The target was the DUF3224 domain-containing protein from Massilia glaciei: MRVSGTFTITMKPIAPAEHAGRTAIGRISLDKQYQGALSASGKGEMMTAVTDTKGSAAYVALERITGTLAGRKGSFVVQHAGTMSAAKEKLSVVIVPDSGTEQLSGISGTLAIKIDDGQHVYVFDYLLPAPH

The starting nanobody, numbered sequentially along its chain, was: QVQLQESGGGLVQAGGSLRLSCAAAGRTKKRPEMGWFRQAPGKEREFVGTMSEEQKKIYYADSVKGRFIISRDNAKNTVYLQMNSLKPEDTAVYYCAAIDEDPKHHFFTIYWGQGTQVTVSS

This is the structural model for those sequences.
């Protein structure tokens, strides 16, 4: 199954960046509101590594998404892992195995994120076990 | 790069008011996401409030709700913290922070100001 939509995000830094030479490590609390076939809130934490070389950075995050997916209620957790090098990104957002609850139990899949004219757009590719 | 400069700190008597300013320069986003934090001596930096442009909401810590007001002057790219009914417990270094998002990628950089001291005497 493939669905798309948008989200909005609020971010709060958790602590000042820890500097070890030329790379700053930061932590950010995130709060997202997903709209579309995924109508849900996302809450999580992100750790960032930002170098003094323009276009070189990385982040990891864990985010719990709670709400409704195509009419099915429940929650699941996604793991983010992203790198950027020479202003080119690789981003992986994958459902943590067995993190689905309620009507989303057994969900697996991936989430793609793009920024389109300042708007956050997601594409969600997922699989659910067949209901009985 | 984003550069942040707080101003407006000082000494004030309990029950008084003070307004902090945070000017942002060198940003890649027209209206960066900005917030206020504070740190009392020997304590962890704590959240005071944040203005979410995307969600069109302002969030406050419970300890300051109803007394502190965040506002923005977009022409000056400046965020304000109006602090009313100040208490000795509000004594801290106040920091502004901005989160800048890469215009094409879902990557974030946190910028912190240098801080401004607020001292509330009884």
């Amino acid at each position: 199954m493939r669905v798309s939509g948008t989200f909005t995000i609020t971010m709060k830094p958790i602590a000042p960046a820890e500097h070890a030479g030329r790379t700053a490590i930061g932590r950010i609390s995130l709060d997202k509101q997903y709209q579309g076939a995924l109508s849900a809130s996302g809450k999580g934490e992100m750790m960032t590594a930002v170098t003094d070389t323009k276009g070189s950075a990385a982040y990891v995050a864990l985010e719990r998404i709670t709400g409704t997916l195509a009419g099915r209620k429940g929650s699941f957790v996604v793991q983010h892992a992203g790198t950027m090098s020479a202003a080119k990104e690789k981003l992986s957002v994958v459902i943590v195995p067995d993190s689905g609850t309620e009507q989303l139990s057994g969900i697996s899949g991936t989430l793609a994120i793009k920024i389109d004219d300042g708007q956050h757009v997601y594409v969600f590719d997922y699989l659910l076990p067949a209901p009985h | 790069q984003v550069q942040l400069q707080e101003s407006g700190g000082g000494l004030v008597q309990a029950g008084g008011s003070l307004r902090l300013s945070c000017a942002a320069a060198g940003r890649t986003k027209k209206r960066p996401e900005m917030g206020w934090f504070r740190q009392a001596p020997g304590k962890e930096r704590e959240f005071v409030g944040t203005m979410s442009e995307e969600q069109k909401k302002i969030y406050y810590a419970d300890s300051v709700k109803g007394r502190f007001i965040i506002s923005r002057d977009n022409a000056k790219n400046t965020v304000y913290l109006q602090m009313n009914s100040l208490k000795p417990e509000d004594t801290a270094v106040y920091y502004c922070a901005a989160i800048d998002e890469d215009p094409k990628h879902h990557f974030f950089t946190i910028y912190w100001g240098q801080g401004t001291q607020v001292t509330v005497s009884s």

Nothing was measured at the bench; every structure and every effect on binding came from a model.

We began with P32Y+S52D+K104R. The binder's Pro32, in CDR1, had no steady contact, Ser52 in CDR2 hydrogen-bonded to target Thr10, and Lys104 in CDR3 grazed target Ile115. My read of the prediction was a large loss in affinity. No reliable pose emerged. Aspartate may have suited Thr10 poorly, but the other swaps could equally have been responsible.

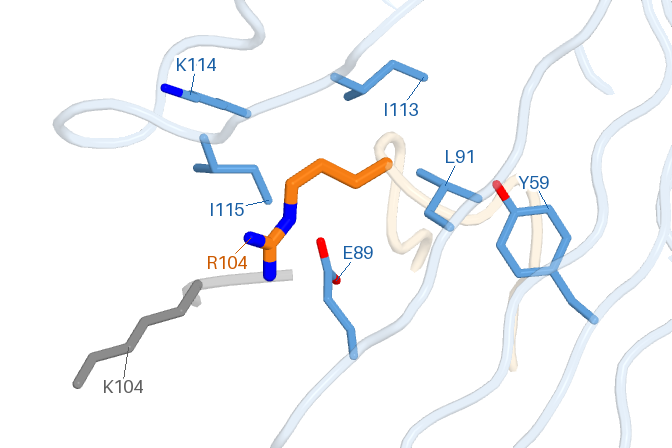
K104R overlaid on the earlier pose near target Glu89 and Ile115, with the old side chain gray, the new one orange and target residues blue. The close-ups each come from a single predicted structure, whose polar contacts are dashed; the text goes by what most predictions agree on, which may be fewer bonds.

P32Y+K104R+F108V repeated two of those swaps and shrank CDR3's Phe108, which lay against target Met11 and Met46. It was predicted to be strongly unfavorable for binding, and the model could not place it with confidence. Valine might have fallen short of the methionines, though the repeated pair was also suspect.

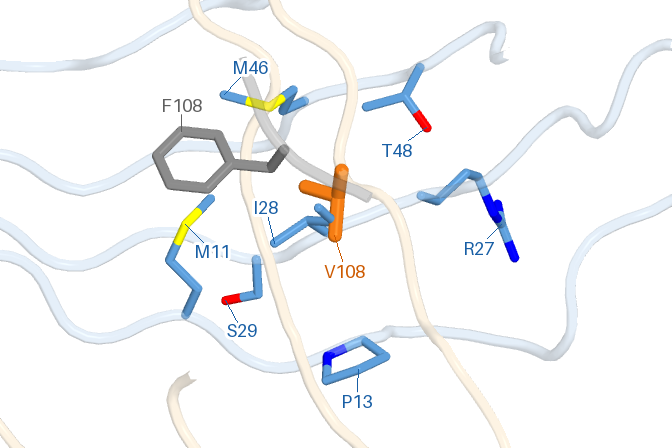
F108V overlaid on the earlier pose near target Met11, Ile28 and Met46.

P32Y+K104R+H105R instead changed CDR3's His105, which rested on target Met84 and Glu89. Against the running best, still the starting design, it computed as far worse. Arginine near a glutamate sounded reasonable, but no dependable pose was available to show a pairing.

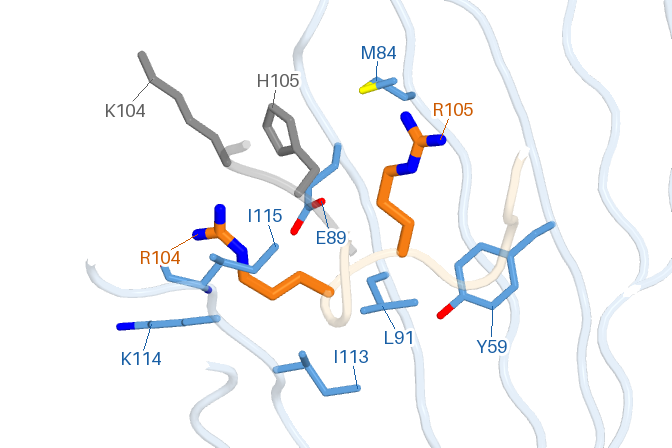
H105R and K104R overlaid on the earlier pose near target Met84, Glu89 and Ile115.

Next came E54S+H106E. In CDR2, Glu54 touched target Thr8 and hydrogen-bonded to His120 and the Ile9 backbone, while CDR3's His106 lay on target Phe7 and Ile113. The model pointed to a steep drop in affinity and left the pose uncertain. Serine was probably too short for those bonds, and glutamate may have put a charge against nonpolar side chains.

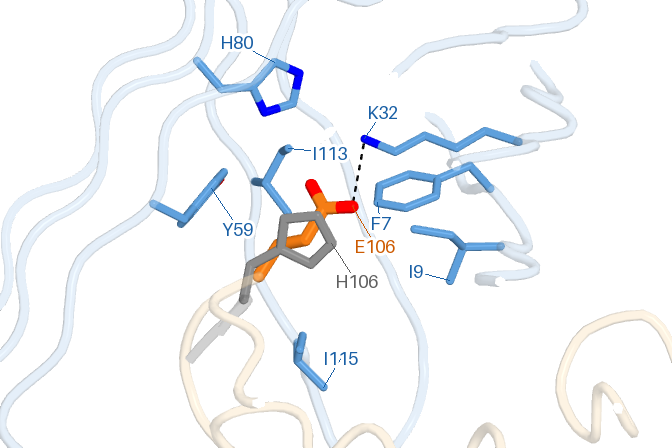
H106E near target Phe7 and Ile113.

I99L+F108E changed two CDR3 residues: Ile99, nestled against target Met11, Lys12, Pro13 and Ile28, and Phe108, on the target's methionines. The pair was expected to be highly unfavorable, with no convincing complex. Burying a carboxylate among methionines would be costly, although leucine's different shape could also have mattered.

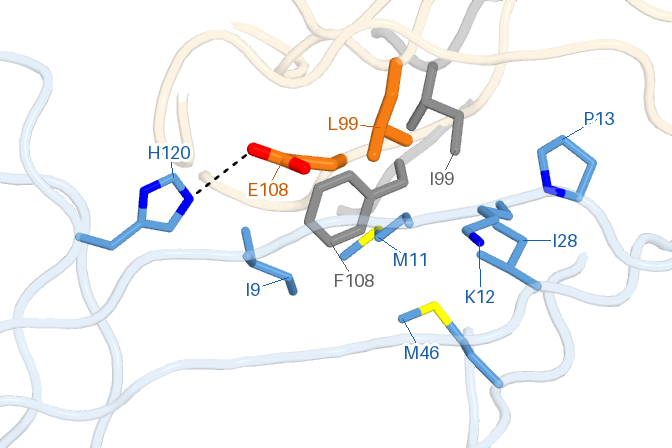
F108E and I99L near target Met11, Pro13, Ile28 and Met46.

A97G+I99F+F107I stayed within CDR3. Ala97 brushed target Pro13, Ile99 sat beside that proline, and Phe107 spread across target Ala57 to Tyr59, Gly82 to Met84, and Glu89. The prediction fell far below the running best, without a settled pose. Phenylalanine may have crowded position 99, or glycine may have loosened the loop's base.

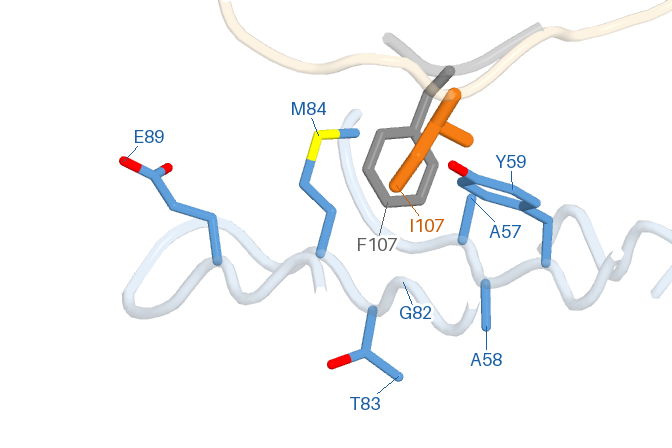
F107I near target Ala57, Tyr59, Met84 and Glu89.

Then came T50S+A97S+F107K. Thr50 in CDR2 leaned on target Lys12, Ala97 skimmed target Pro13, and Phe107 covered that broad patch. Here my read of the model was a large gain in affinity, and this variant became the running best.

Both serines made only glancing contact, and Lys107 kept just target Ala57. Elsewhere, the binder's Glu33 gained packing on target Met11 and a hydrogen bond to its backbone, and the binder's Gln55 reached target Ile9. In CDR3, His105 left target Met84 and Glu89, and His106 left target Phe7. Perhaps the nanobody settled better against the strand carrying Ile9 and Met11, but no single swap could take the credit. Phe107's many contacts had apparently been dispensable.

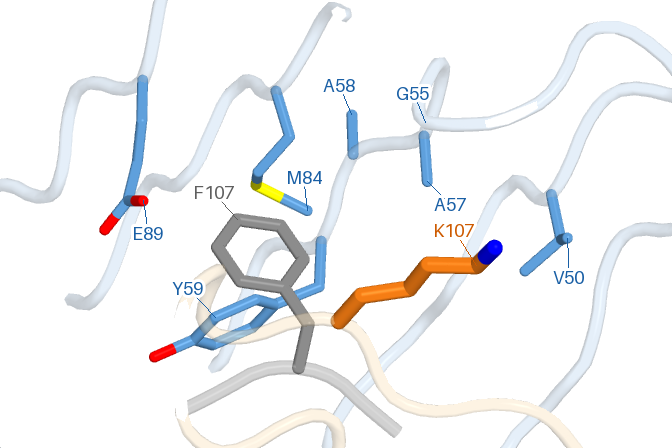
F107K near target Ala57, Tyr59 and Met84.

On that background we saw P32Y+K104R. The binder's Pro32 still lacked a steady partner, and Lys104 now grazed target Glu89. The pair was predicted to be very unfavorable, and its pose was unreliable. It had also appeared in the first three variants, so their losses said little about S52D, F108V or H105R.

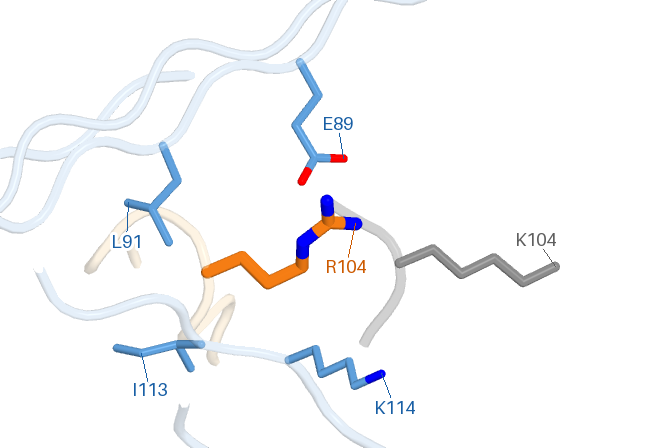
K104R overlaid on the earlier pose near target Glu89, Leu91 and Ile113.

P103S+K104R changed neighbors in CDR3, where Pro103 rested on target Ile115 and Lys104 only just reached target Glu89. It computed as better than the running best, and both swaps were carried forward.

Arg104 formed a salt bridge with target Glu89, while Ser103 kept only light contact with Ile115. The binder's His105 picked up target Ile113. His106 gave up Ile113 and its hydrogen bond to Glu89, gaining target Met84 and a bond to the Lys90 backbone. Removing the proline may have let the loop bring arginine to the carboxylate. Since Arg104 was tolerated here, suspicion for the earlier losses shifted to P32Y. Pro32 might have held CDR1 in shape, though it was never changed alone.

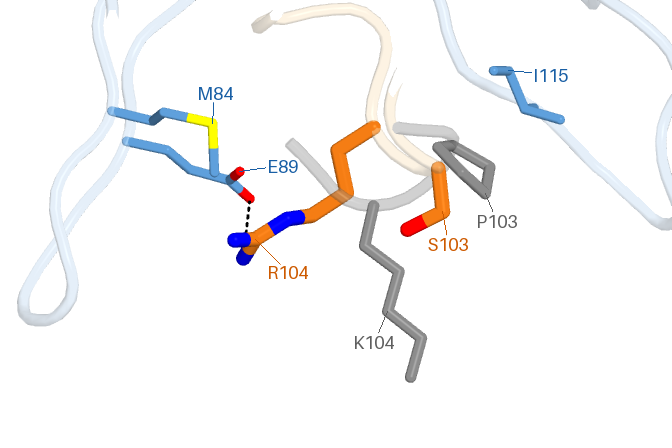
K104R and P103S near target Met84, Glu89 and Ile115.

In Y59Q+I110R, the binder lost CDR2's Tyr59, which lay along target Thr10 and Lys12, and CDR3's Ile110, which met target Pro13, Gly26 and Ile28. I read the prediction as a major loss in affinity. No trustworthy pose came back. Glutamine lacked the ring's flat surface, and arginine probably suited that nonpolar patch poorly.

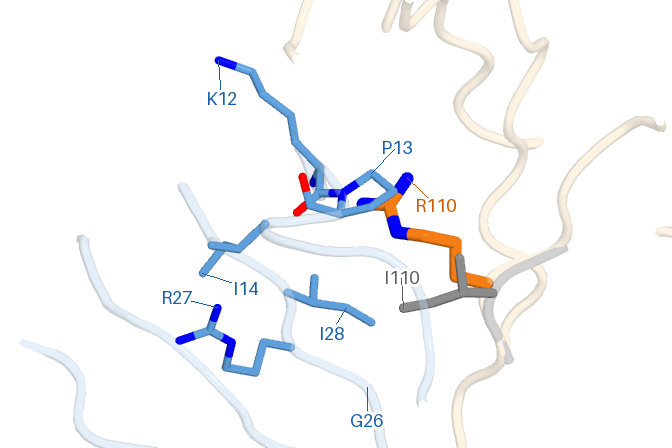
I110R overlaid on the earlier pose near target Pro13, Gly26 and Ile28.

I99L+S103R revisited the binder's Ile99, against target Met11 to Pro13 and Ile28, along with Ser103, at the edge of target Ile115. It was modelled as sharply unfavorable, with the placement unresolved. Both variants containing Leu99 had now lost, hinting that isoleucine's branching mattered, although Arg103 could have disturbed the loop.

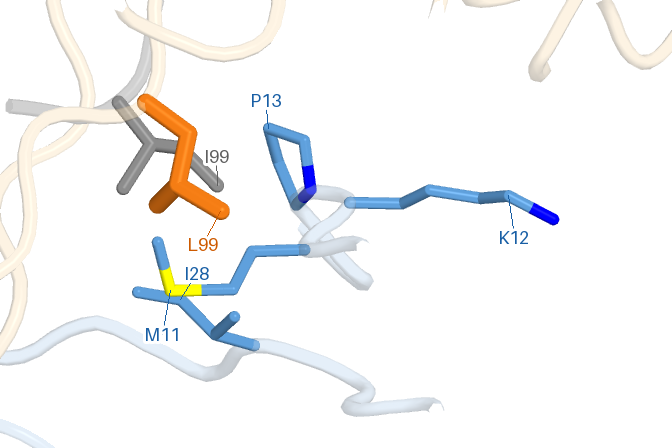
I99L overlaid on the earlier pose near target Met11, Lys12, Pro13 and Ile28.

F108S+T109L altered CDR3's Phe108, now against target Met11, Met46 and Tyr59, and Thr109, which brushed target Val50. Compared with the running best, predicted binding was much worse, and the pose was doubtful. Serine would likely have left a hydrophobic gap that a leucine next door could not fill.

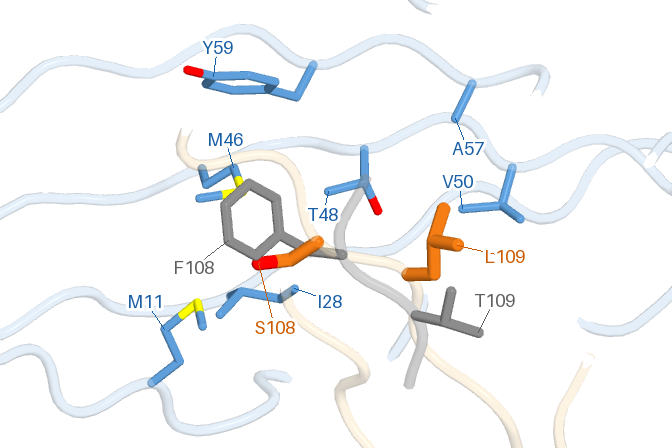
F108S and T109L near target Met11, Met46, Val50 and Tyr59.

I99F+I110L replaced the two binder isoleucines that shared target Pro13 and Ile28. My read was a large predicted loss in affinity, with no clear binding pose. Both replacements were hydrophobic, so I suspected this patch demanded a particular shape as well.

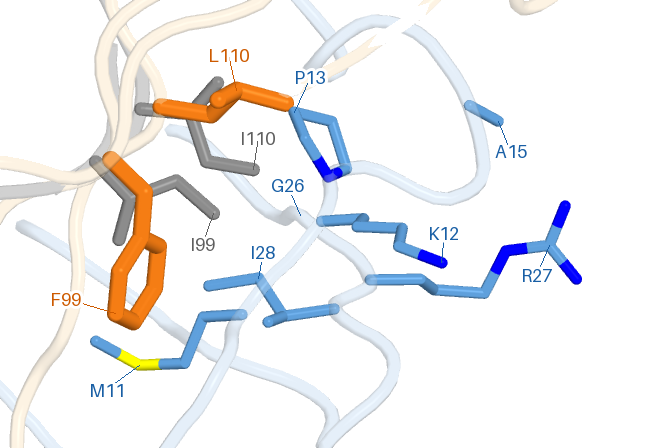
I99F and I110L overlaid on the earlier pose near target Met11, Pro13 and Ile28.

D102S+I110L combined a swap at CDR3's Asp102, which skimmed target Met84 and Ile115, with the same change to Ile110, beside target Pro13. It was computed to be deeply unfavorable, and no firm pose was found. Leu110 recurred from the previous variant, but Asp102 might also have supported the loop. The contacts could not separate those explanations.

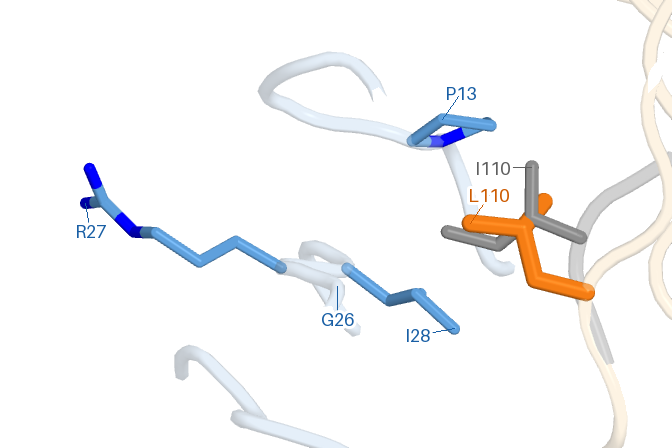
I110L near target Pro13, Gly26 and Ile28.

E54L+H105M changed the binder's Glu54, still bonded to target His120 and the Ile9 backbone, and His105, now on target Ile113 and Ile115. The prediction landed well short of the running best, with little confidence in the pose. Methionine seemed plausible among isoleucines, so I suspected leucine, which, like serine earlier, could not have reproduced glutamate's bonds.

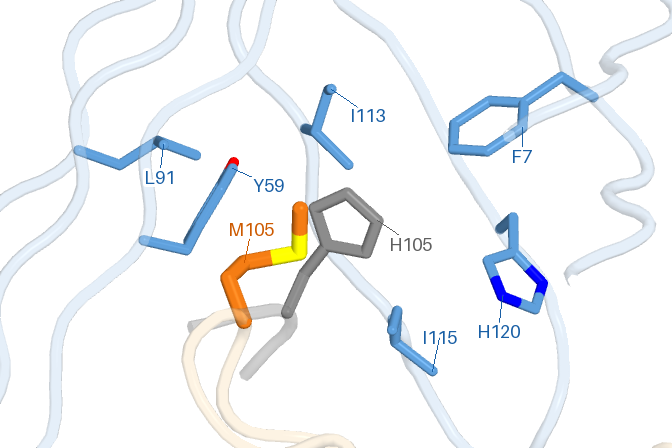
H105M near target Ile113 and Ile115.

E33S+H106F+F108L involved three contacting binder residues. Glu33 in CDR1 bonded to the target's Met11 backbone. His106 touched target Met84, Glu89 and Leu91 and bonded to the Lys90 backbone, while Phe108 lay on target Met11, Met46 and Tyr59. I read this as a heavy loss in predicted affinity, again without a credible pose. The swaps may have removed both backbone bonds while shrinking a hydrophobic anchor.

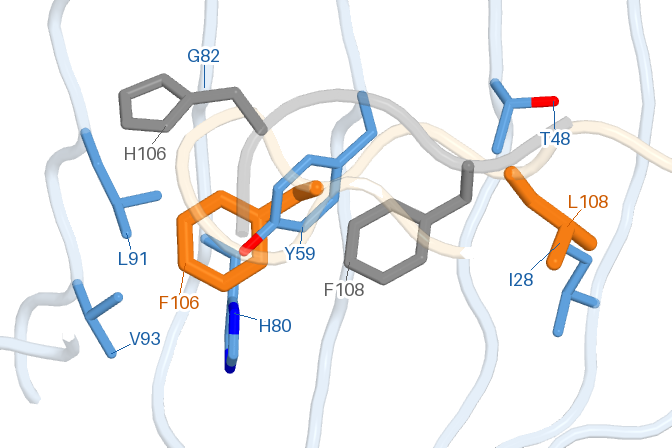
H106F and F108L overlaid on the earlier pose near target Ile28, Tyr59 and Leu91.

The best design overall therefore carried T50S+A97S+P103S+K104R+F107K. It was predicted to bind far better than the start, with a confidently modelled interface.

Its sequence was: QVQLQESGGGLVQAGGSLRLSCAAAGRTKKRPEMGWFRQAPGKEREFVGSMSEEQKKIYYADSVKGRFIISRDNAKNTVYLQMNSLKPEDTAVYYCSAIDEDSRHHKFTIYWGQGTQVTVSS

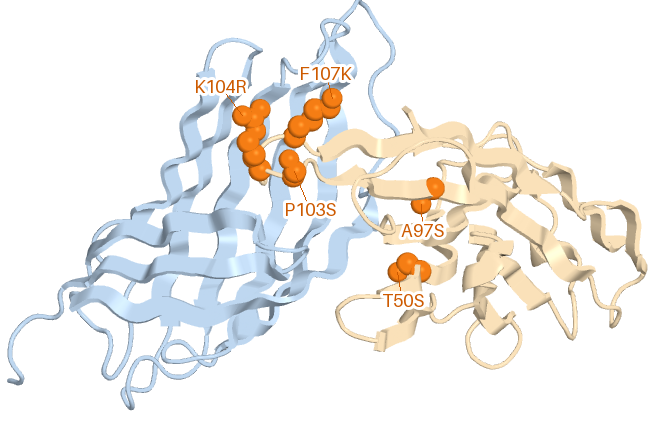
The whole final complex, with the target pale blue, the binder pale orange and side chains that differ from the start as orange spheres.

So what did this target want? Every variant combined swaps, so these preferences remained inferences. Along the target strand from Thr8 to Met11, the predictions favored polar partners: the binder's Glu33, Glu54 and Gln55 for backbone hydrogen bonds, and Ser52 for Thr10. Glu54 and Glu101 also bonded to target His120.

Around target Met11, Pro13, Ile28 and Met46, they favored closely fitted hydrophobic side chains, with isoleucine at binder positions 99 and 110 and phenylalanine at 108. The binder's Tyr59 and framework Phe47 lay against target Lys12, while framework Phe37, Arg45 and Trp112 covered target Pro13 and Pro16.

Farther along the site, they favored Arg104 opposite target Glu89, accompanied by Ser103, with His105 on target Ile113 and Ile115 and His106 at the target's Lys90 backbone. Binder position 107 did not need an aromatic ring, and lysine served there alongside serines at 50 and 97.

The predictions argued against tyrosine in place of the binder's Pro32, against losing the hydrogen-bonding glutamates at 33 and 54, and against charged, smaller or differently shaped residues at 99, 108 and 110, where even variants with conservative swaps fared badly.